# Reading a nanobody interface, substitution by substitution

The target was a Sel1 repeat family protein from Alphaproteobacteria, possibly a single domain of it: MKQNTPDYMDLAVRDSVPREQVYSMCREEAERGNLLAQFNLASMYSKGFGVIRNHQTAFKWYRLSAKQGHTAAQLALGIKYFHGEGTKKDLVLSYTWLRIAENNGQAGASKIQGTVSRMMTQSQINKARDLAEAADENGYLDV

The starting binder was a 113-residue nanobody: QVQLQESGGGLVQPGGSLRLSCAASGTGFLSLHVGWYRQAPGKERELVASIRSGVRIRYAESVEGRFTISRDNVKNTLYLQMNSLKPEDTAMYYCRDGAIESWGQGTQVTVSS

A model of the two together, with the target as the first chain:
């Protein structure tokens, strides 16, 4: 089921829209709160597509999309917290977002979750599980 | 600030049906974590139905089989179809988006003979 959001990569490749224009269209929709546009904009900043690469900005847009429930963005957050890319490394938040992504059916989340947990204390794991459980019930705003 | 606007409530006889709607103001987008809650006088707000990650649906036991939650991603609108209404369903109904901190004003559903 698709929202009424253009596929920005198709605009650049299939329809030959210049990359800077694709970026501008995507940014406009992302600023309106469109979660798919937010995810794509984060990817554009991560890759330097139509805009100068910026990992901190990419992280911020991934986080906005993940908080709206985008599961690939939730996986991306978990990975970025694990490595400290665009954000300060945080194993509790890494595990939390990976578990959220797994609960939402995102492929790959379970395996990475296992890797991260081996570097955590049981107290840290318990905290992350409680955060993920609360998020499943209440949404992701407070994570 | 995005706000939620509930509509579709009203007065209905037992056994009747109503369809509630919820739309976001401001940006015009609902997140993938949405639901309906209700609050009867003197009681705490309780979950009625939710859609999680856009596809995982949960119902309160008291409404299962009678109520159906759905969303229209083109219209960016959340619905609650309420069939076989009972006096016990009388309450203020609220939609909730897990990415939005505030609650809307709600829409009143009254089921009386």
């Amino acid at each position: 089921m698709k929202q009424n959001t253009p596929d920005y990569m198709d605009l650049a490749v299939r329809d030959s829209v210049p990359r800077e224009q694709v970026y501008s269209m995507c940014r406009e929709e992302a600023e309106r709160g469109n979660l798919l546009a937010q995810f794509n904009l984060a990817s554009m900043y991560s890759k330097g597509f139509g805009v100068i690469r910026n990992h901190q900005t990419a992280f911020k847009w991934y986080r906005l999309s993940a908080k709206q429930g985008h599961t690939a963005a939730q996986l991306a957050l978990g990975i970025k917290y694990f490595h400290g890319e665009g954000t300060k490394k945080d194993l509790v938040l890494s595990y939390t977002w990976l578990r959220i992504a797994e609960n939402n059916g995102q492929a790959g989340a379970s395996k990475i979750q296992g890797t991260v947990s081996r570097m955590m204390t049981q107290s840290q794991i318990n905290k992350a599980r409680d955060l993920a459980e609360a998020a499943d019930e209440n949404g992701y705003l407070d994570v | 600030q995005v706000q939620l606007q509930e509509s579709g409530g009203g007065l209905v006889q037992p056994g009747g049906s109503l369809r509630l709607s919820c739309a976001a103001s401001g940006t015009g987008f609902l997140s993938l974590h949405v639901g309906w809650y209700r609050q009867a006088p003197g009681k705490e707000r309780e979950l009625v139905a939710s859609i999680r990650s856009g596809v995982r649906i949960r119902y309160a036991e008291s409404v299962e089989g009678r109520f159906t939650i759905s969303r229209d991603n083109v219209k960016n609108t959340l619905y609650l179809q309420m069939n076989s209404l009972k006096p016990e369903d009388t309450a203020m109904y609220y939609c909730r988006d897990g990415a939005i901190e505030s609650w809307g004003q709600g829409t009143q559903v009254t089921v009386s003979s």

The site combined helices and loops. The binder's CDR1 lay across target R32 to L35, Q68 and G69, and reached the target's C-terminal stretch, D136 to L141. CDR2 brought arginines to target D136 and E137, and CDR3 met Q68, N138 and L141.

The effect of each change was inferred from structure prediction, so structures and outcomes alike were computed, not measured. Both chains are numbered sequentially, without an antibody scheme. Substitutions always refer to the binder, and each mutant was built on and compared with the best design so far, which we'll call the reference.

## 1. T27→W/G98→Q

The predicted effect of T27→W/G98→Q on binding was a large reduction. T27 in CDR1 had only grazed target R32, and G98 in CDR3 had brushed target N138 to L141. The mutant could not be placed reliably, leaving no new contacts to read. Light contact need not mean spare room, and either larger side chain may have crowded the interface.

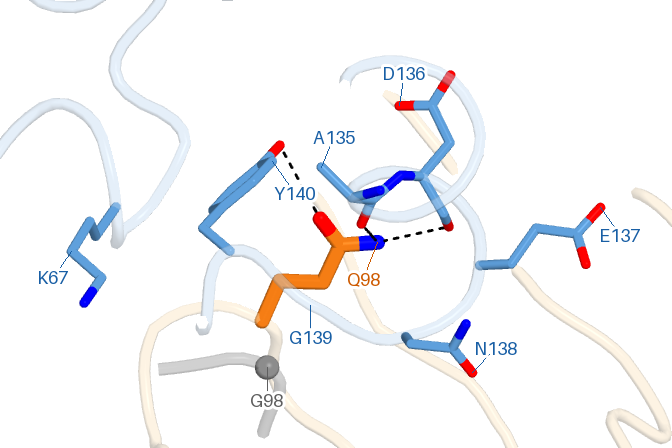
G98→Q near target K67 and A135 to Y140, with the old side chain gray, the new one orange and target residues blue. In every panel, a dashed line is a polar contact in that particular model; a bond that most other predictions lack is treated as absent in the text.

## 2. H33→N/G98→W

When H33→N/G98→W was modeled, the complex was strongly destabilized, with no dependable arrangement. H33 in CDR1 had hydrogen-bonded to the backbone of target D136 and G139 and rested against N138 to Y140. Asparagine can hydrogen-bond too, but offers no ring. Losing that surface could have hurt, as could replacing glycine with the bulkiest residue.

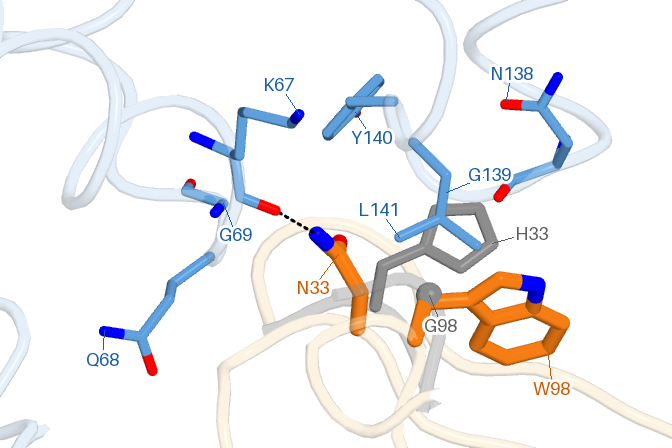
H33→N/G98→W beside target K67 to G69 and N138 to L141.

## 3. R52→N/R56→S

The predicted grip of R52→N/R56→S loosened sharply. Both CDR2 arginines had formed salt bridges with target D136, while R52 also reached E137 and R56 hydrogen-bonded to N104. Short, neutral side chains cannot make salt bridges, which plausibly explains why the mutant found no clear position.

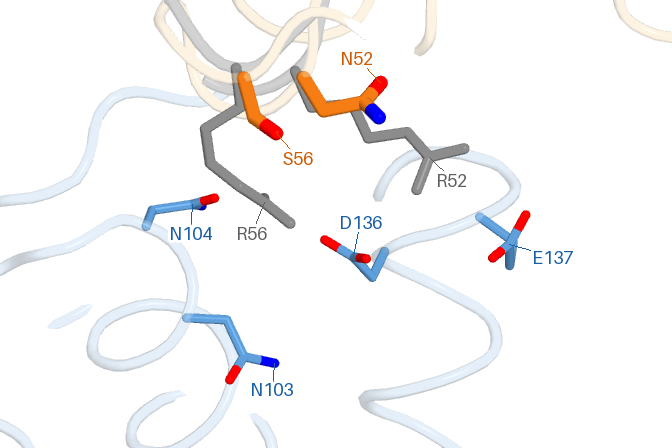
R52→N/R56→S laid onto the reference pose, with target N103, N104, D136 and E137.

## 4. L30→I/S31→A

For L30→I/S31→A, the computed verdict was much weaker binding. In CDR1, L30 had skimmed target Q3 and S31 had leaned against Q68. These were mild changes, a shifted branch and a lost hydroxyl, yet the placement became uncertain. The contacts did not explain it.

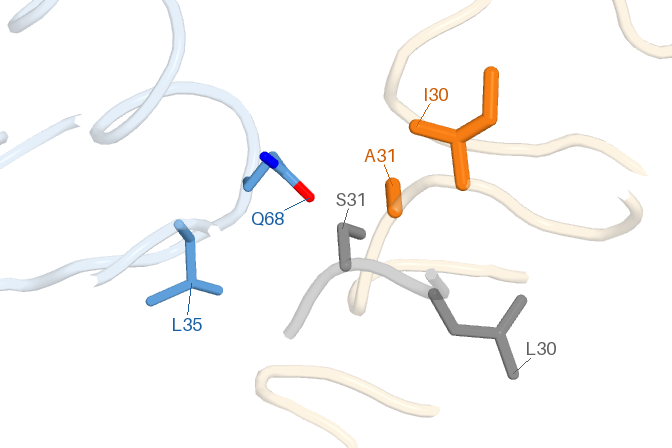
L30→I/S31→A near target L35 and Q68.

## 5. S31→K/R52→V/R58→K/I100→Y

If you made S31→K/R52→V/R58→K/I100→Y, predicted binding went far down. A long lysine replaced the serine beside target Q68, and valine removed the charge that R52 had offered D136 and E137. Position 58 stayed positive, while I100 in CDR3, at the fringe of target L141, became aromatic. Without a trustworthy complex, we could not divide the blame.

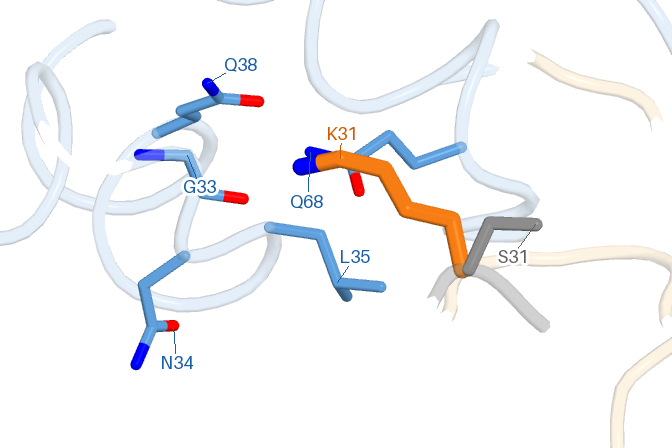
S31→K laid onto the reference pose, near target G33 to L35, Q38 and Q68.

## 6. S53→F/R96→Q

The S53→F/R96→Q mutant showed greatly reduced predicted binding and no settled orientation. S53 in CDR2 had sat against target N104, where a phenyl ring may not have fitted. R96 in CDR3 had hydrogen-bonded to the backbone of target N138, which the shorter glutamine may not have reached.

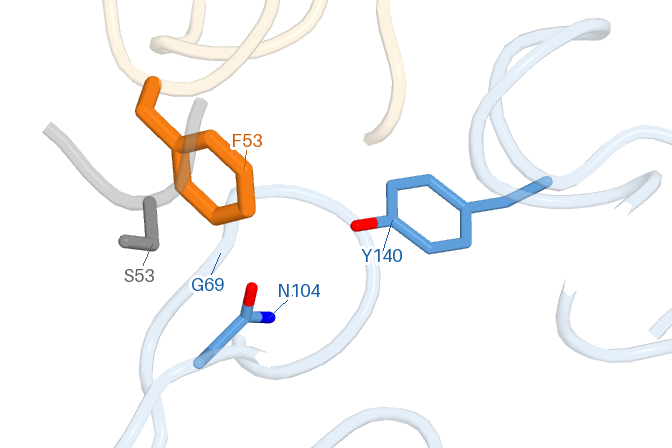
S53→F among target G69, N104 and Y140.

## 7. L32→F/V34→M/S53→G/R58→K

The computed effect of L32→F/V34→M/S53→G/R58→K was a steep loss of binding. L32 in CDR1 had nestled against target L35 and G69, with a backbone-to-backbone hydrogen bond to Q68. S53 had met target N104, R58 had paired with E137, and V34 had made no lasting contact. The mutant's position was unresolved, so the result spoke only to the combination.

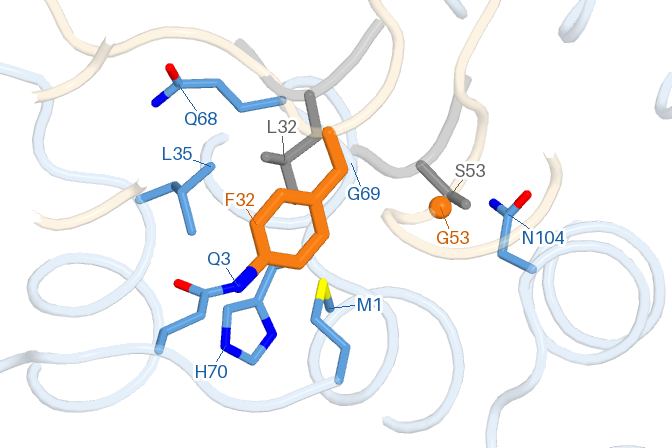
L32→F/S53→G near target L35, Q68 to H70 and N104.

## 8. F29→Y/L32→G

Modeling F29→Y/L32→G left the complex far less stable, with no credible fit. F29 in CDR1 had covered target R32, G33 and N34, and tyrosine preserved its ring. Glycine, however, removed the whole side chain facing target L35 and G69, making lost hydrophobic contact the likelier cause.

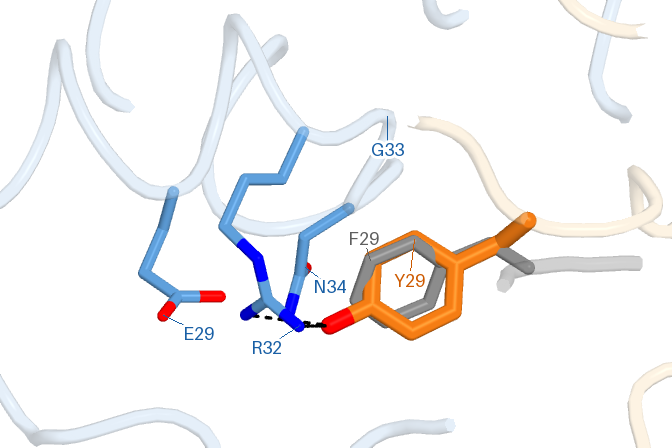
F29→Y beside target E29 and R32 to N34.

## 9. F29→Y/L32→F/R58→F/E101→K

With F29→Y/L32→F/R58→F/E101→K, the predicted grip tightened, and this mutant became the reference. Y29 still covered target R32 to N34 and gained a hydrogen bond to E29, as its added hydroxyl would allow. F32 kept the leucine's contacts and extended to target M1. K101 in CDR3 stayed against target L141, its positive charge perhaps better suited to that acidic tail.

Meanwhile F58 made no lasting contact, and the salt bridges from both R58 and R52 to target E137 disappeared. Those bridges were evidently dispensable here. No single substitution earned the credit, but notice that F29→Y and L32→F had each appeared in a much poorer combination.

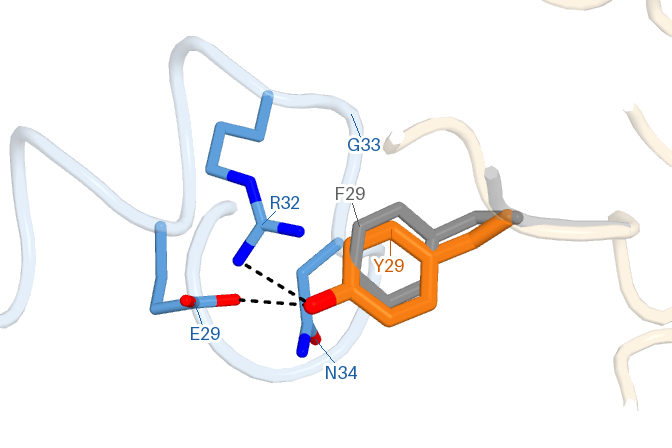
F29→Y with target E29, R32, G33 and N34.

## 10. Y29→F/S31→H

The computed call on Y29→F/S31→H was binding much weaker than the new reference, with no reliable placement. Phenylalanine gave up the hydroxyl facing target E29, although the starting design had docked without it. That cast some suspicion on histidine, possibly too large for the spot beside target Q68.

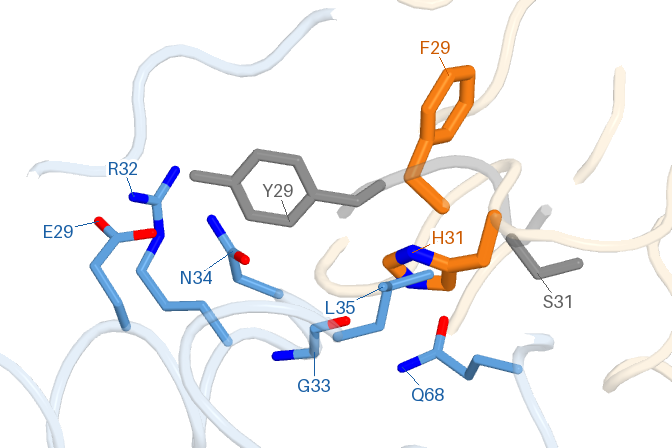
Y29→F/S31→H laid onto the reference pose, with target E29, R32 to L35 and Q68.

## 11. Y29→F/R56→Y/G98→I/A99→P

Making Y29→F/R56→Y/G98→I/A99→P sent predicted binding sharply down and left the complex ill-defined. The same hydroxyl went, along with the charge R56 had offered target D136. In CDR3, G98 and A99 had made only glancing contacts, including with target L141. Isoleucine and proline both restrict the backbone, so a distorted loop was another possible cause.

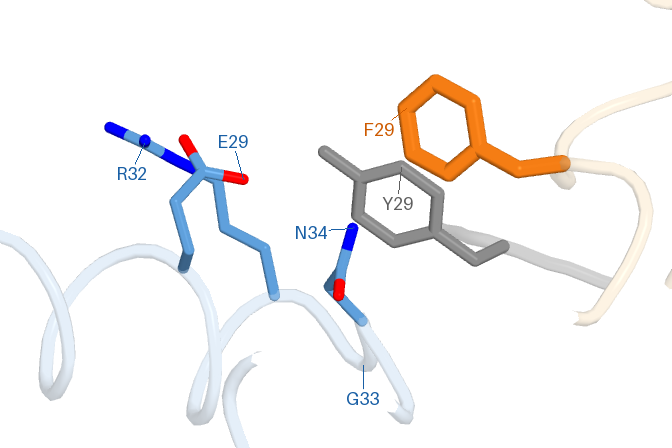
Y29→F next to target E29 and R32 to N34.

## 12. T27→N/I100→K

The T27→N/I100→K mutant showed much poorer predicted binding, though it still docked. N27 grazed target R32 as threonine had, while K100 brushed target Q68 instead of L141. The larger changes lay elsewhere. Binder Y29 gained contact with target Q3, and S53 met G69 and hydrogen-bonded to N104. But binder H33 lost its backbone bonds to target D136 and G139 and its contact with N138. Peripheral substitutions had apparently shifted the binder at the expense of a central anchor.

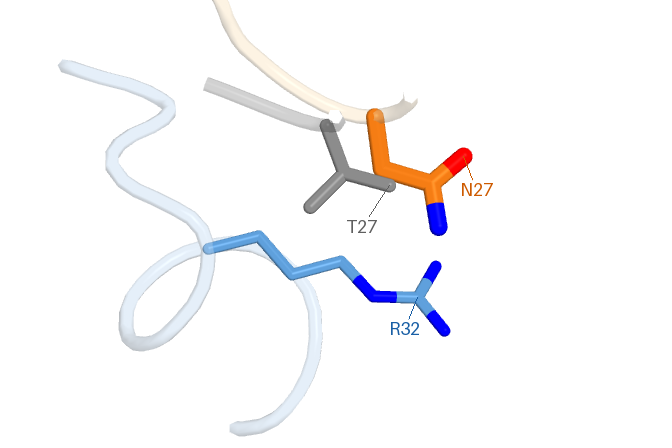
T27→N beside target R32.

## 13. H33→Q/R52→H

The predicted effect of H33→Q/R52→H was a large drop in binding, with no convincing complex. Both residues had hydrogen-bonded to the backbone of target D136, and R52 had also paired with its carboxylate. Glutamine lacked the ring that had lain against target N138 to Y140, and histidine is shorter than arginine and mostly neutral. Either could have loosened the hold on this stretch.

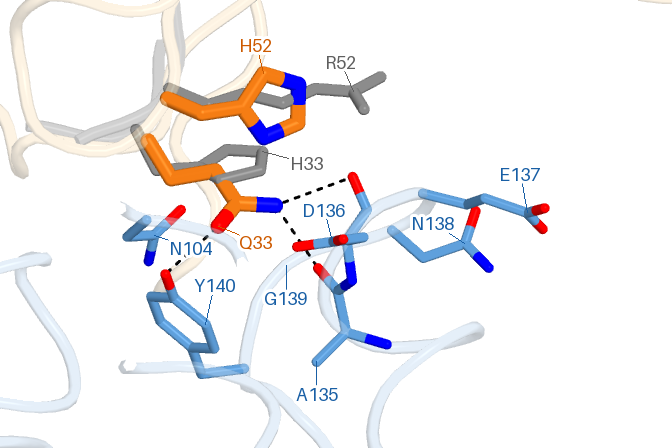
H33→Q/R52→H near target N104 and A135 to Y140.

## 14. H33→Y/S53→G

When H33→Y/S53→G was modeled, the complex was stabilized, and it became the reference. Y33 hydrogen-bonded to the backbone of target D136, E137 and N138, giving up the bond to G139. It kept the contacts with N138 to Y140 and also pressed against D136. Unlike asparagine or glutamine, tyrosine offered both a ring and a polar tip.

G53 traded contact with target N104 for a hydrogen bond from its own backbone to Y140. Elsewhere, binder F32 reached target L36, and R56 reached N103. Removing the serine side chain may have allowed a closer approach, but S53→G had also been in mutant 7, so the gain belonged to this pair in this setting.

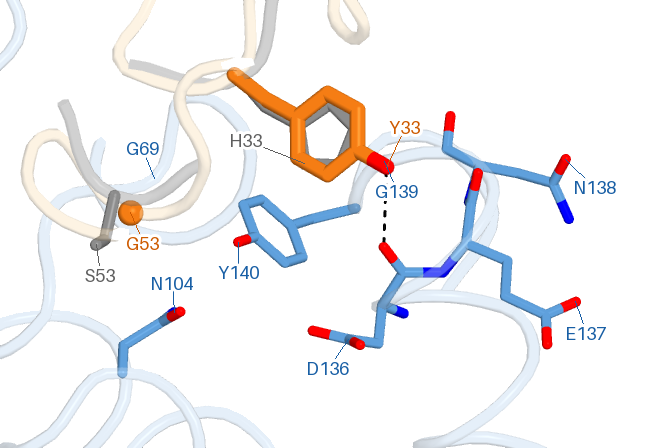
H33→Y/S53→G with target G69, N104 and D136 to Y140.

## 15. S31→F/F32→D

The predicted grip of S31→F/F32→D slackened drastically, and the binder had no definite position. F32 had lain against target Q3, L35, L36 and G69. Aspartate put a charge on that largely nonpolar patch, probably at a heavy cost, while phenylalanine added bulk beside target Q68.

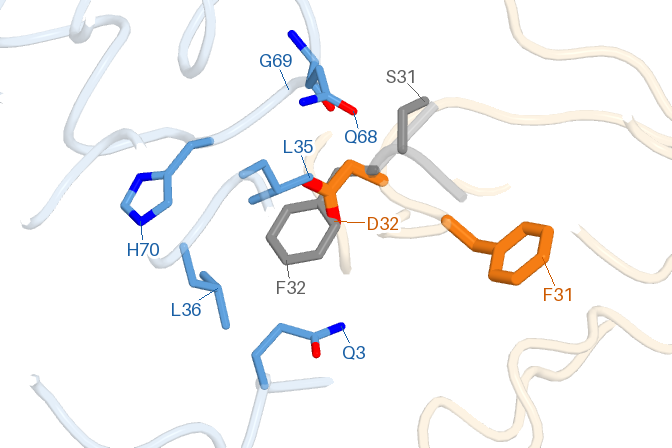
S31→F/F32→D laid onto the reference pose, with target Q3, L35, L36 and Q68 to H70.

## 16. T27→Y/R56→Y

For T27→Y/R56→Y, the computed verdict was far weaker binding, without a reliable fit. R56 had hydrogen-bonded to target N104 and the backbone of N103, and formed a salt bridge with D136. Tyrosine could not supply that charge, a plausible cause, though the new ring near target R32 may also have contributed.

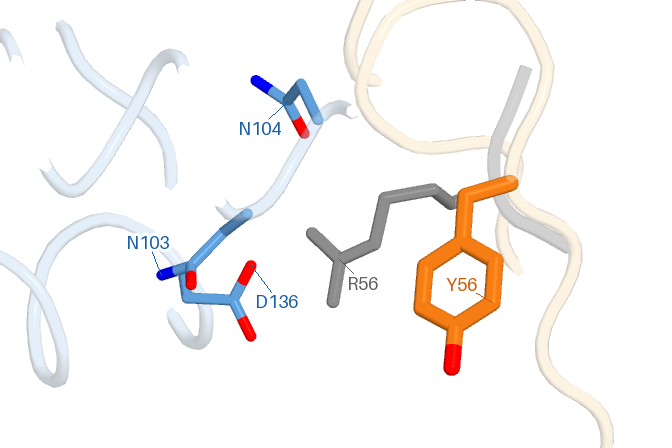
R56→Y laid onto the reference pose, with target N103, N104 and D136.

## What this target wants

The best design was mutant 14, carrying F29→Y/L32→F/H33→Y/S53→G/R58→F/E101→K: QVQLQESGGGLVQPGGSLRLSCAASGTGYLSFYVGWYRQAPGKERELVASIRGGVRIFYAESVEGRFTISRDNVKNTLYLQMNSLKPEDTAMYYCRDGAIKSWGQGTQVTVSS

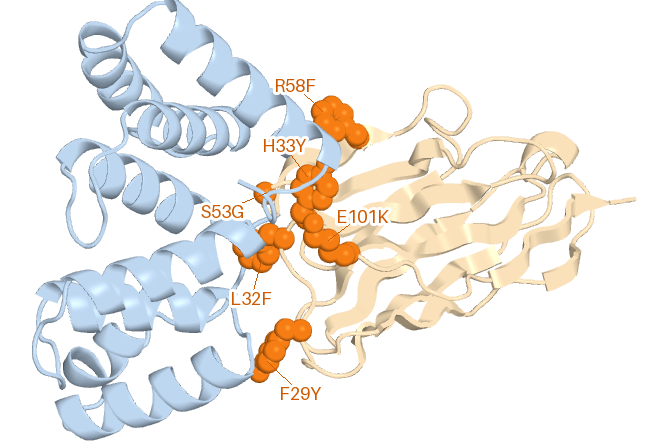
The whole final complex, with the target pale blue, the binder pale orange and side chains that differ from the start as orange spheres.

Its predicted binding was far better than the starting design's, and its modeled interface was confident. Every substitution was tested in company, so the preferences at single positions remain inferences.

The predictions favored an aromatic CDR1: tyrosine at 29 to reach target E29, a large hydrophobic residue at 32 against L35 and L36, and a hydrogen-bonding ring at 33 along D136 to Y140. They favored arginines at binder 52 and 56 around target D136, glycine between them at 53, and R96 reaching the backbone of target N138. Lysine at binder 101 also suited the site, pairing with target D142 in the final complex, whereas position 58 did not need its charge.

The predictions disfavored combinations that stripped or charged position 32, removed the ring at 33, or replaced R52, R56 or R96. Every mutant that altered binder T27, S31, G98 or I100 also fared badly, so even these modest contacts were best left as they were.